# Side-chain mutations in a nanobody designed against calpain-7

## The starting design

The starting design is a 118-residue nanobody that sits against a helical face of a calpain-7 sequence from *Paramuricea clavata*, mainly through its CDR2 and CDR3 loops.

Target: MVDIQSLCDDGRKFATEAVKYDEAGDIEQAIFFYSEASDALLKAWSVDNSLNIRSKVENYIARAEELYQHKGNDSVKKPLKSSQQVGDSTSFLFII

Starting nanobody: QVQLQESGGGLVQAGGSLRLSCAASGTIFRKNAMGWYRQAPGKEREFVATIFILGITYYADSVKGRFTISRDNAKNTVYLQMNSLKPEDTAVYYCAVIKKGFDDVAYWGQGTQVTVSS

Modelled complex:
């Protein structure tokens, strides 16, 4: 029996790792974890199409492919931003 | 300018196997996901499989475990290995270049007929 919740949990964990490595400039690890996140979420979505995860998977695949095609290219766009610090940074995140 | 040439279709008995090929021209192949779609007579075209640049694959439920999509970037060719064929798989199969996401098709091939006899 496929455990959809476990696949979704894996997908979230892999995506968190992917963003961490992307921000650190570790392009190969970022590509790996974006791909792993996408694989896990696609398996979950293939069992239950009502899961609201399509756009997340599309974004992860797109970022991994951008990194791959521009690997070693200084024109690669900056990675997704993360919270910079606990506490005070939340005011900037909520303005938008 | 972008042309997709499907091949490998034909008549096959149920339970048999068939391998479709789709050769593309230009560099569009290397920058895009590739997919297969099919259309049975009197029915809407339906998704079969997608393969992304990095090799991530996604399949329709109806073909999962029986069909395998793959790509050869040196030959600008995508393949669909179809095993355990059923009469319900009878359709014209179309190669597709997918520009964004899973199903934003930019270019279609001309199609190749697959007929599965019982």

Residues are numbered sequentially along each chain, without an antibody numbering scheme. All structures and outcomes here are computed predictions, and no binding was measured.

In CDR2, the binder's Phe52, Ile53, Leu54 and Ile56 cover the target's Ser35, Ile61, Ala64, Glu65 and Tyr68, while its Tyr58 rests on the target's Leu42 and Trp45. In CDR3, Phe102 lies beside the same pair, and Asp103 forms a salt bridge with the target's Arg54. The binder's framework Lys64 hydrogen-bonds to the target's Ser46. Every mutation is made in the binder and compared with the running best, initially this design.

## Leu54Tyr

Owing to Leu54Tyr, the complex is predicted to weaken. The leucine lies against the target's Ala64, Glu65 and Tyr68, whereas the tyrosine design cannot be placed reliably. Its polar hydroxyl may be poorly accommodated on this partly hydrophobic surface.

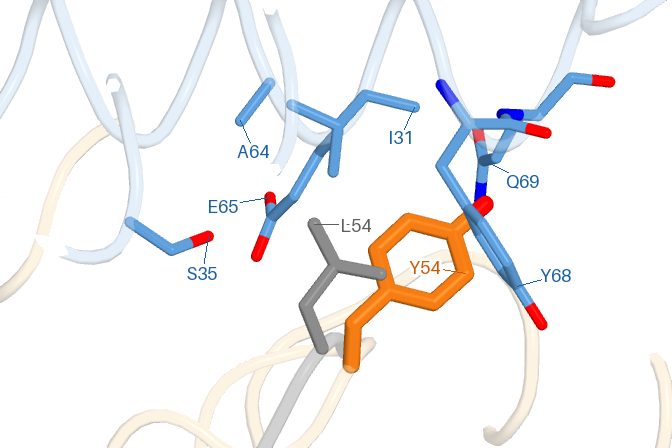
Leu54Tyr overlaid on the earlier pose near the target's Ala64, Glu65 and Tyr68, with the old side chain gray, the new one orange and target residues blue. These views use one predicted model apiece and draw its polar contacts as dashes; some don't hold up in repeat predictions, and the text doesn't count them.

## Leu54Thr + Phe102Asn

Were the binder to take on Leu54Thr + Phe102Asn, the expected result would be a large loss of binding. Besides replacing Leu54, this design removes the ring that touches the target's Leu42, Trp45, Arg54, Val57 and Glu58, and no dependable pose emerges. Both replacements are smaller and more polar, but their effects cannot be separated.

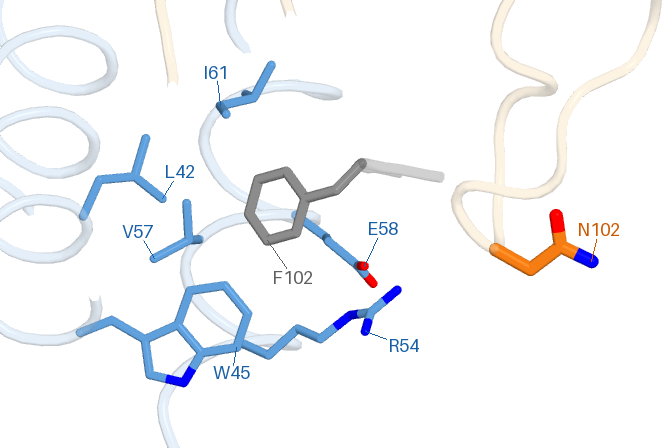
Phe102Asn overlaid on the earlier pose near the target's Leu42, Trp45, Arg54 and Val57.

## Arg30Asp

Predicted binding strength for the Arg30Asp variant seems level with the running best. Either side chain at this CDR1 position only grazes the target's Gln69, which probably explains why reversing the charge matters so little. The mutation is not retained.

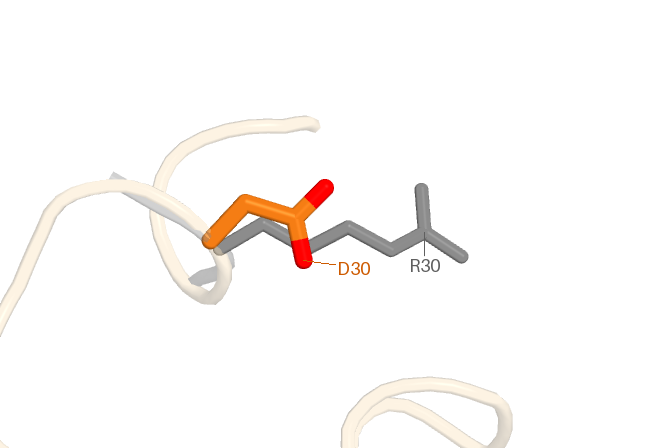
Arg30Asp, with no target residue close enough to be drawn.

## Phe102His

Adding Phe102His to the binder should, by prediction, make binding much weaker. The phenylalanine's contacts around the target's Leu42, Trp45 and Val57 give way to an uncertain pose. Histidine is also aromatic, but smaller and more polar, suggesting that this patch needs a substantial hydrophobic face.

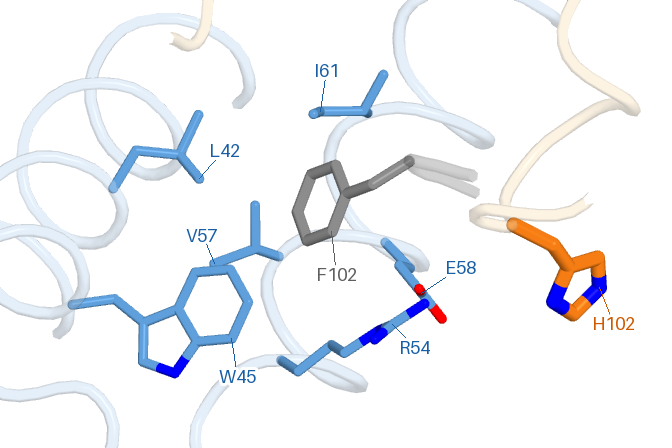
Phe102His overlaid on the earlier pose near the target's Leu42, Trp45, Arg54 and Val57.

## Lys100Arg

Lys100Arg is computed to be roughly equivalent to the running best. The lysine makes no consistent contact with the target, and the arginine merely brushes the target's Asn59 and Ala62. Such marginal contact appears to add little, and the lysine stays.

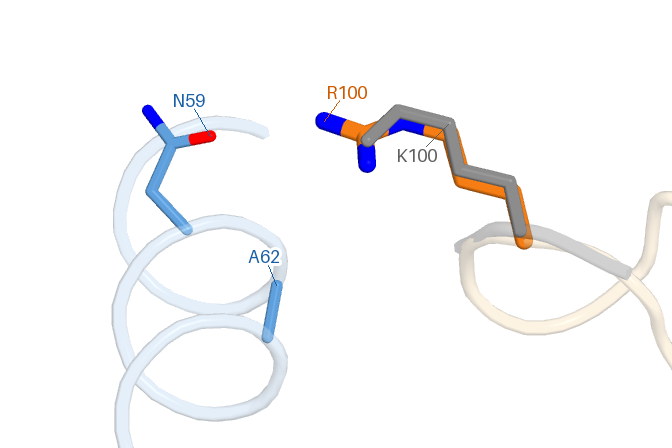
Lys100Arg beside the target's Asn59 and Ala62.

## Ile53Thr

Swapping in Ile53Thr is expected to leave the nanobody a weaker binder. The isoleucine touches the target's Glu65 and Tyr68, and its backbone hydrogen-bonds to that glutamate; with threonine, the pose is unresolved. Threonine keeps the branched shape but offers less nonpolar surface, a plausible cause of the loss.

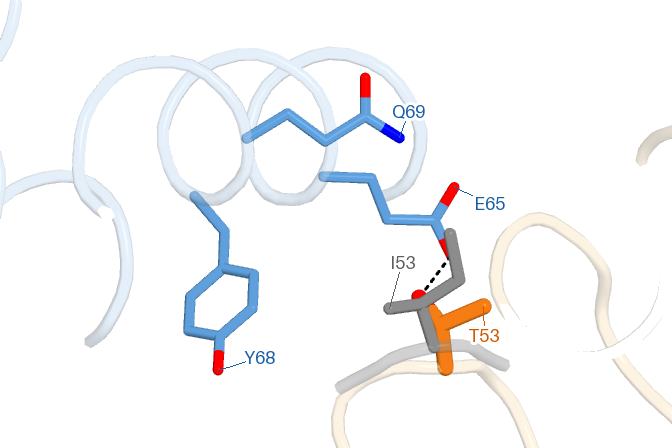
Ile53Thr near the target's Glu65, Tyr68 and Gln69.

## Ile56Met + Phe102Trp

With Ile56Met + Phe102Trp, the modelled complex strengthens. Met56 keeps the isoleucine's contacts with the target's Ser35 and Ile61 and also reaches Asp39. Trp102 remains against the target's Leu42, Trp45, Arg54 and Val57 but no longer meets Glu58. Elsewhere, the binder's Phe52 gains the target's Leu42, and Ile53 loses its backbone hydrogen bond.

A flexible chain and a broader ring may both fit the surface more closely, though neither can be credited alone. This design becomes the running best.

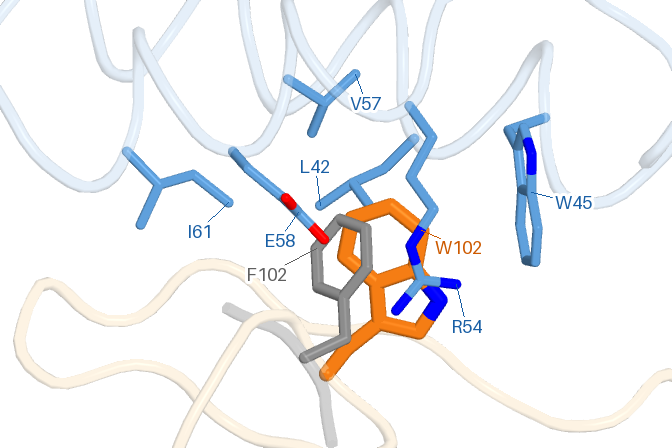
Phe102Trp among the target's Leu42, Trp45, Arg54, Val57, Glu58 and Ile61.

## Tyr58Leu

Were the binder to take on Tyr58Leu, the predicted result would be an improvement in binding. In this background, tyrosine and leucine both touch the target's Leu42, Trp45 and Ser46, so the contacts do not explain the gain. A compact aliphatic side chain may simply settle here more easily than a rigid ring. Leu58 is carried forward.

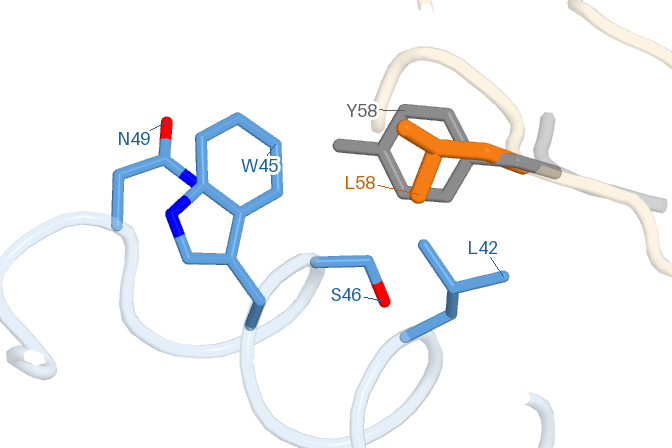
Tyr58Leu beside the target's Leu42, Trp45, Ser46 and Asn49.

## Ile53Asn

Computed binding strength for the Ile53Asn variant seems lower than for the running best. Both side chains touch the target's Glu65, so no lost contact accounts for the decline. Together with the threonine result, it suggests a preference for nonpolar surface at this position, even beside a charged residue.

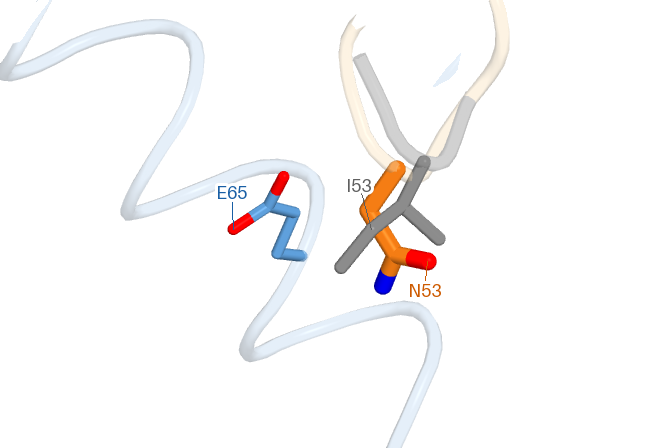
Ile53Asn beside the target's Glu65.

## Leu54Val

Adding Leu54Val to the binder is expected to make binding weaker. Valine keeps the leucine's contacts with the target's Ala64, Glu65 and Tyr68 and adds Ile31, while the binder's Lys100 gains a salt bridge to the target's Glu58. However, the binder's Leu58 leaves the target's Trp45, and its Lys64 loses the hydrogen bond to Ser46. These mixed changes give no clear explanation, although the shorter valine may fill the site less well.

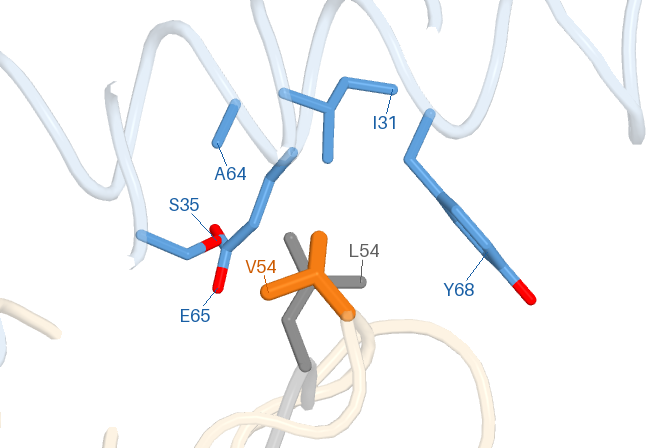
Leu54Val near the target's Ile31, Ala64, Glu65 and Tyr68.

## Ile53Arg + Trp102Tyr

Against the running best, Ile53Arg + Trp102Tyr is predicted to bind far more weakly. Ile53 had touched the target's Glu65, and Trp102 the patch around Leu42 and Trp45, but this design has no trustworthy pose. Any attraction between arginine and the glutamate appears insufficient. Either the new charge or the smaller, hydroxyl-bearing ring could be responsible.

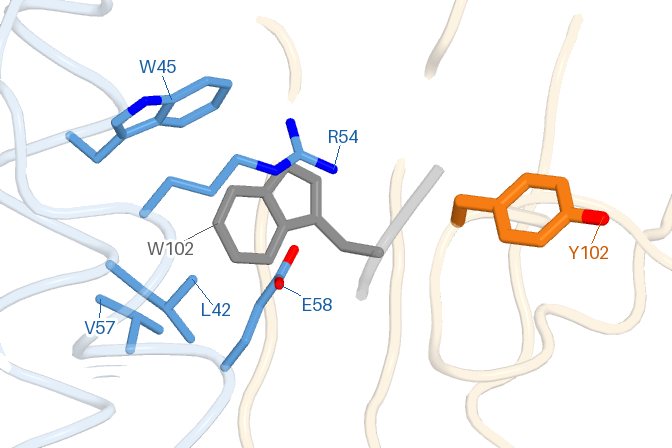
Trp102Tyr overlaid on the earlier pose near the target's Leu42, Trp45, Arg54 and Val57.

## Leu58Phe

Swapping in Leu58Phe is predicted to leave the nanobody a much weaker binder. Phenylalanine retains the target's Leu42 and Ser46 but loses Trp45. The binder's Met56 also parts from the target's Ser35, and its Lys64 no longer bonds to Ser46. Since leucine outperforms both tyrosine and phenylalanine, ring shape seems a likelier obstacle here than polarity.

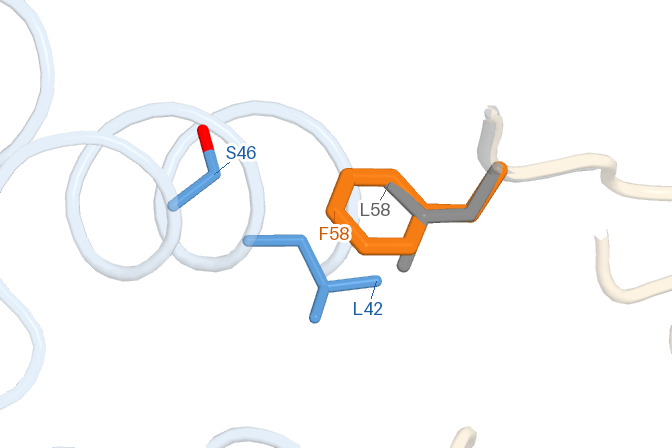
Leu58Phe near the target's Leu42 and Ser46, with the old binder overlaid on the new pose.

## Leu54Pro

Owing to Leu54Pro, the modelled complex weakens sharply. Proline keeps the target's Glu65 and Tyr68 but loses Ala64, and the pose shifts. The binder's Lys100 gains contact with the target's Glu58, while the Leu58 contact with Trp45 and the Lys64 hydrogen bond disappear. Proline's short reach and constrained backbone may both disturb how CDR2 sits.

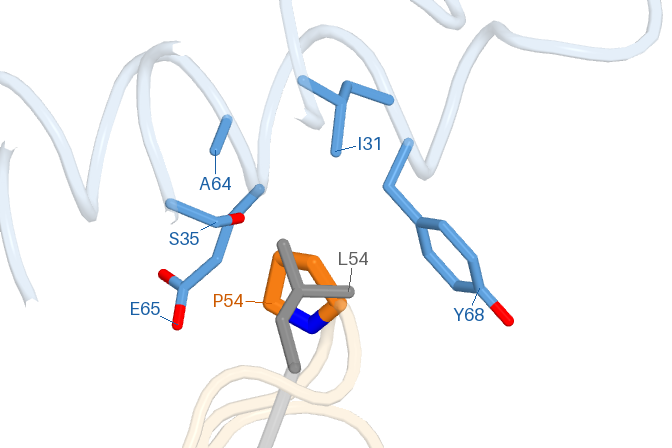
Leu54Pro near the target's Ala64, Glu65 and Tyr68.

## Leu54Gln

Were the binder to take on Leu54Gln, the computed result would be a large loss of binding. Glutamine touches the target's Ile31 as well as Ala64, Glu65 and Tyr68, but the pose shifts, and the binder's Leu58 and Lys64 again lose their links to the target's Trp45 and Ser46. Reach alone seems insufficient, perhaps because a polar amide is costly to bury among hydrophobic neighbors.

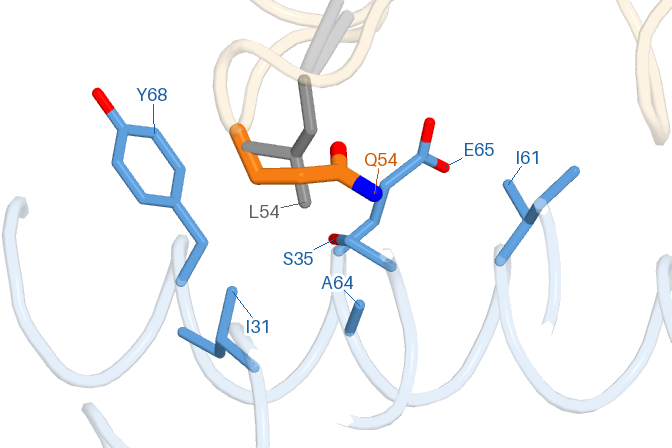
Leu54Gln near the target's Ile31, Ile61, Ala64, Glu65 and Tyr68.

## Leu54Phe

Predicted binding strength for the Leu54Phe variant seems far higher than for the running best. The ring keeps the target's Ala64, Glu65 and Tyr68 and extends to Ile31 and Ile61. The binder's Ile53 gains the target's Tyr68 and Gln69, and its Lys100 meets Glu58. The Leu58 contact with Trp45 and the Lys64 hydrogen bond vanish here too, so their loss alone cannot explain the weaker predictions at this position.

The site appears to reward a large, entirely nonpolar side chain. Tyrosine differs only by a hydroxyl, although it was tried in the starting background. Phe54 joins the running best.

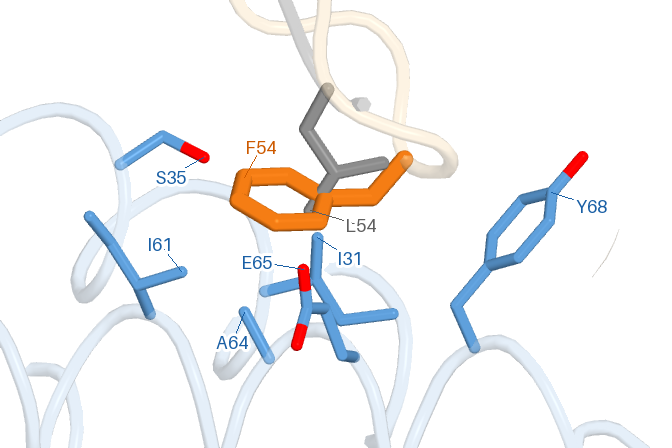
Leu54Phe among the target's Ile31, Ile61, Ala64, Glu65 and Tyr68.

## Met56Asp

Adding Met56Asp to the binder should make predicted binding much weaker. Methionine now lies against the target's Ser35 and Ser38, whereas the aspartate design finds no reliable placement. Aspartate removes nonpolar surface and brings negative charge near the target's Asp39, so both desolvation and repulsion may contribute. Met56 stays.

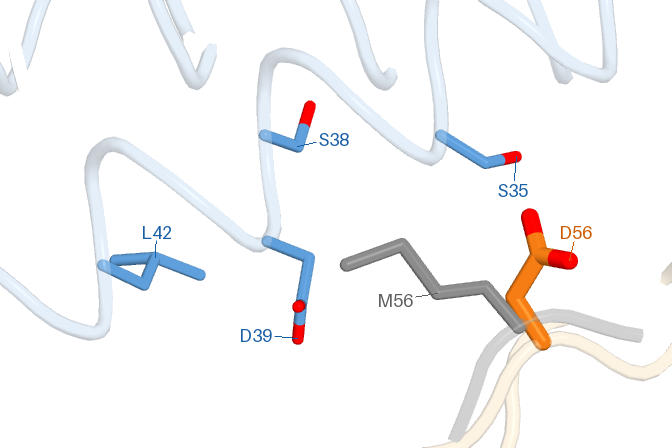
Met56Asp overlaid on the earlier pose near the target's Ser35, Ser38, Asp39 and Leu42.

## What the target wants from a binder

The best design overall carries Leu54Phe + Ile56Met + Tyr58Leu + Phe102Trp. It is predicted to bind far better than the starting design, and its interface is modelled with confidence.

Final nanobody: QVQLQESGGGLVQAGGSLRLSCAASGTIFRKNAMGWYRQAPGKEREFVATIFIFGMTLYADSVKGRFTISRDNAKNTVYLQMNSLKPEDTAVYYCAVIKKGWDDVAYWGQGTQVTVSS

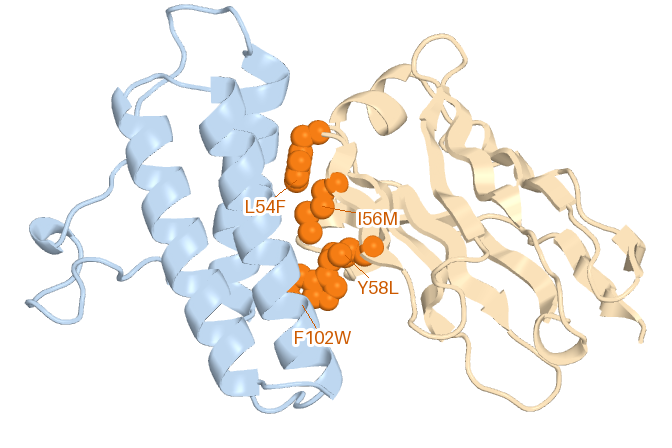
The final complex, with the target pale blue, the binder pale orange and the side chains that differ from the start shown as orange spheres.

The predictions favor two large hydrophobic anchors on the binder. Position 54 does best with phenylalanine, spanning the target's Ile31, Ile61, Ala64, Glu65 and Tyr68. Position 102 suits phenylalanine or tryptophan against the target's Leu42, Trp45, Arg54 and Val57; tryptophan also reaches Ile61 in the final design, though its advantage was never isolated from that of Met56.

Around these anchors, the predictions favor nonpolar support: isoleucine at 53, methionine or isoleucine at 56, and leucine at 58 against the target's Leu42. The binder's Phe52, never varied, rests on the target's Ile61. Its Lys100 and Asp103 form salt bridges with the target's Glu58 and Arg54, respectively, though the value of these is untested.

The changes to avoid, on these predictions, are polar residues at 53, short or polar residues and proline at 54, aspartate at 56, aromatic rings at 58, and histidine at 102.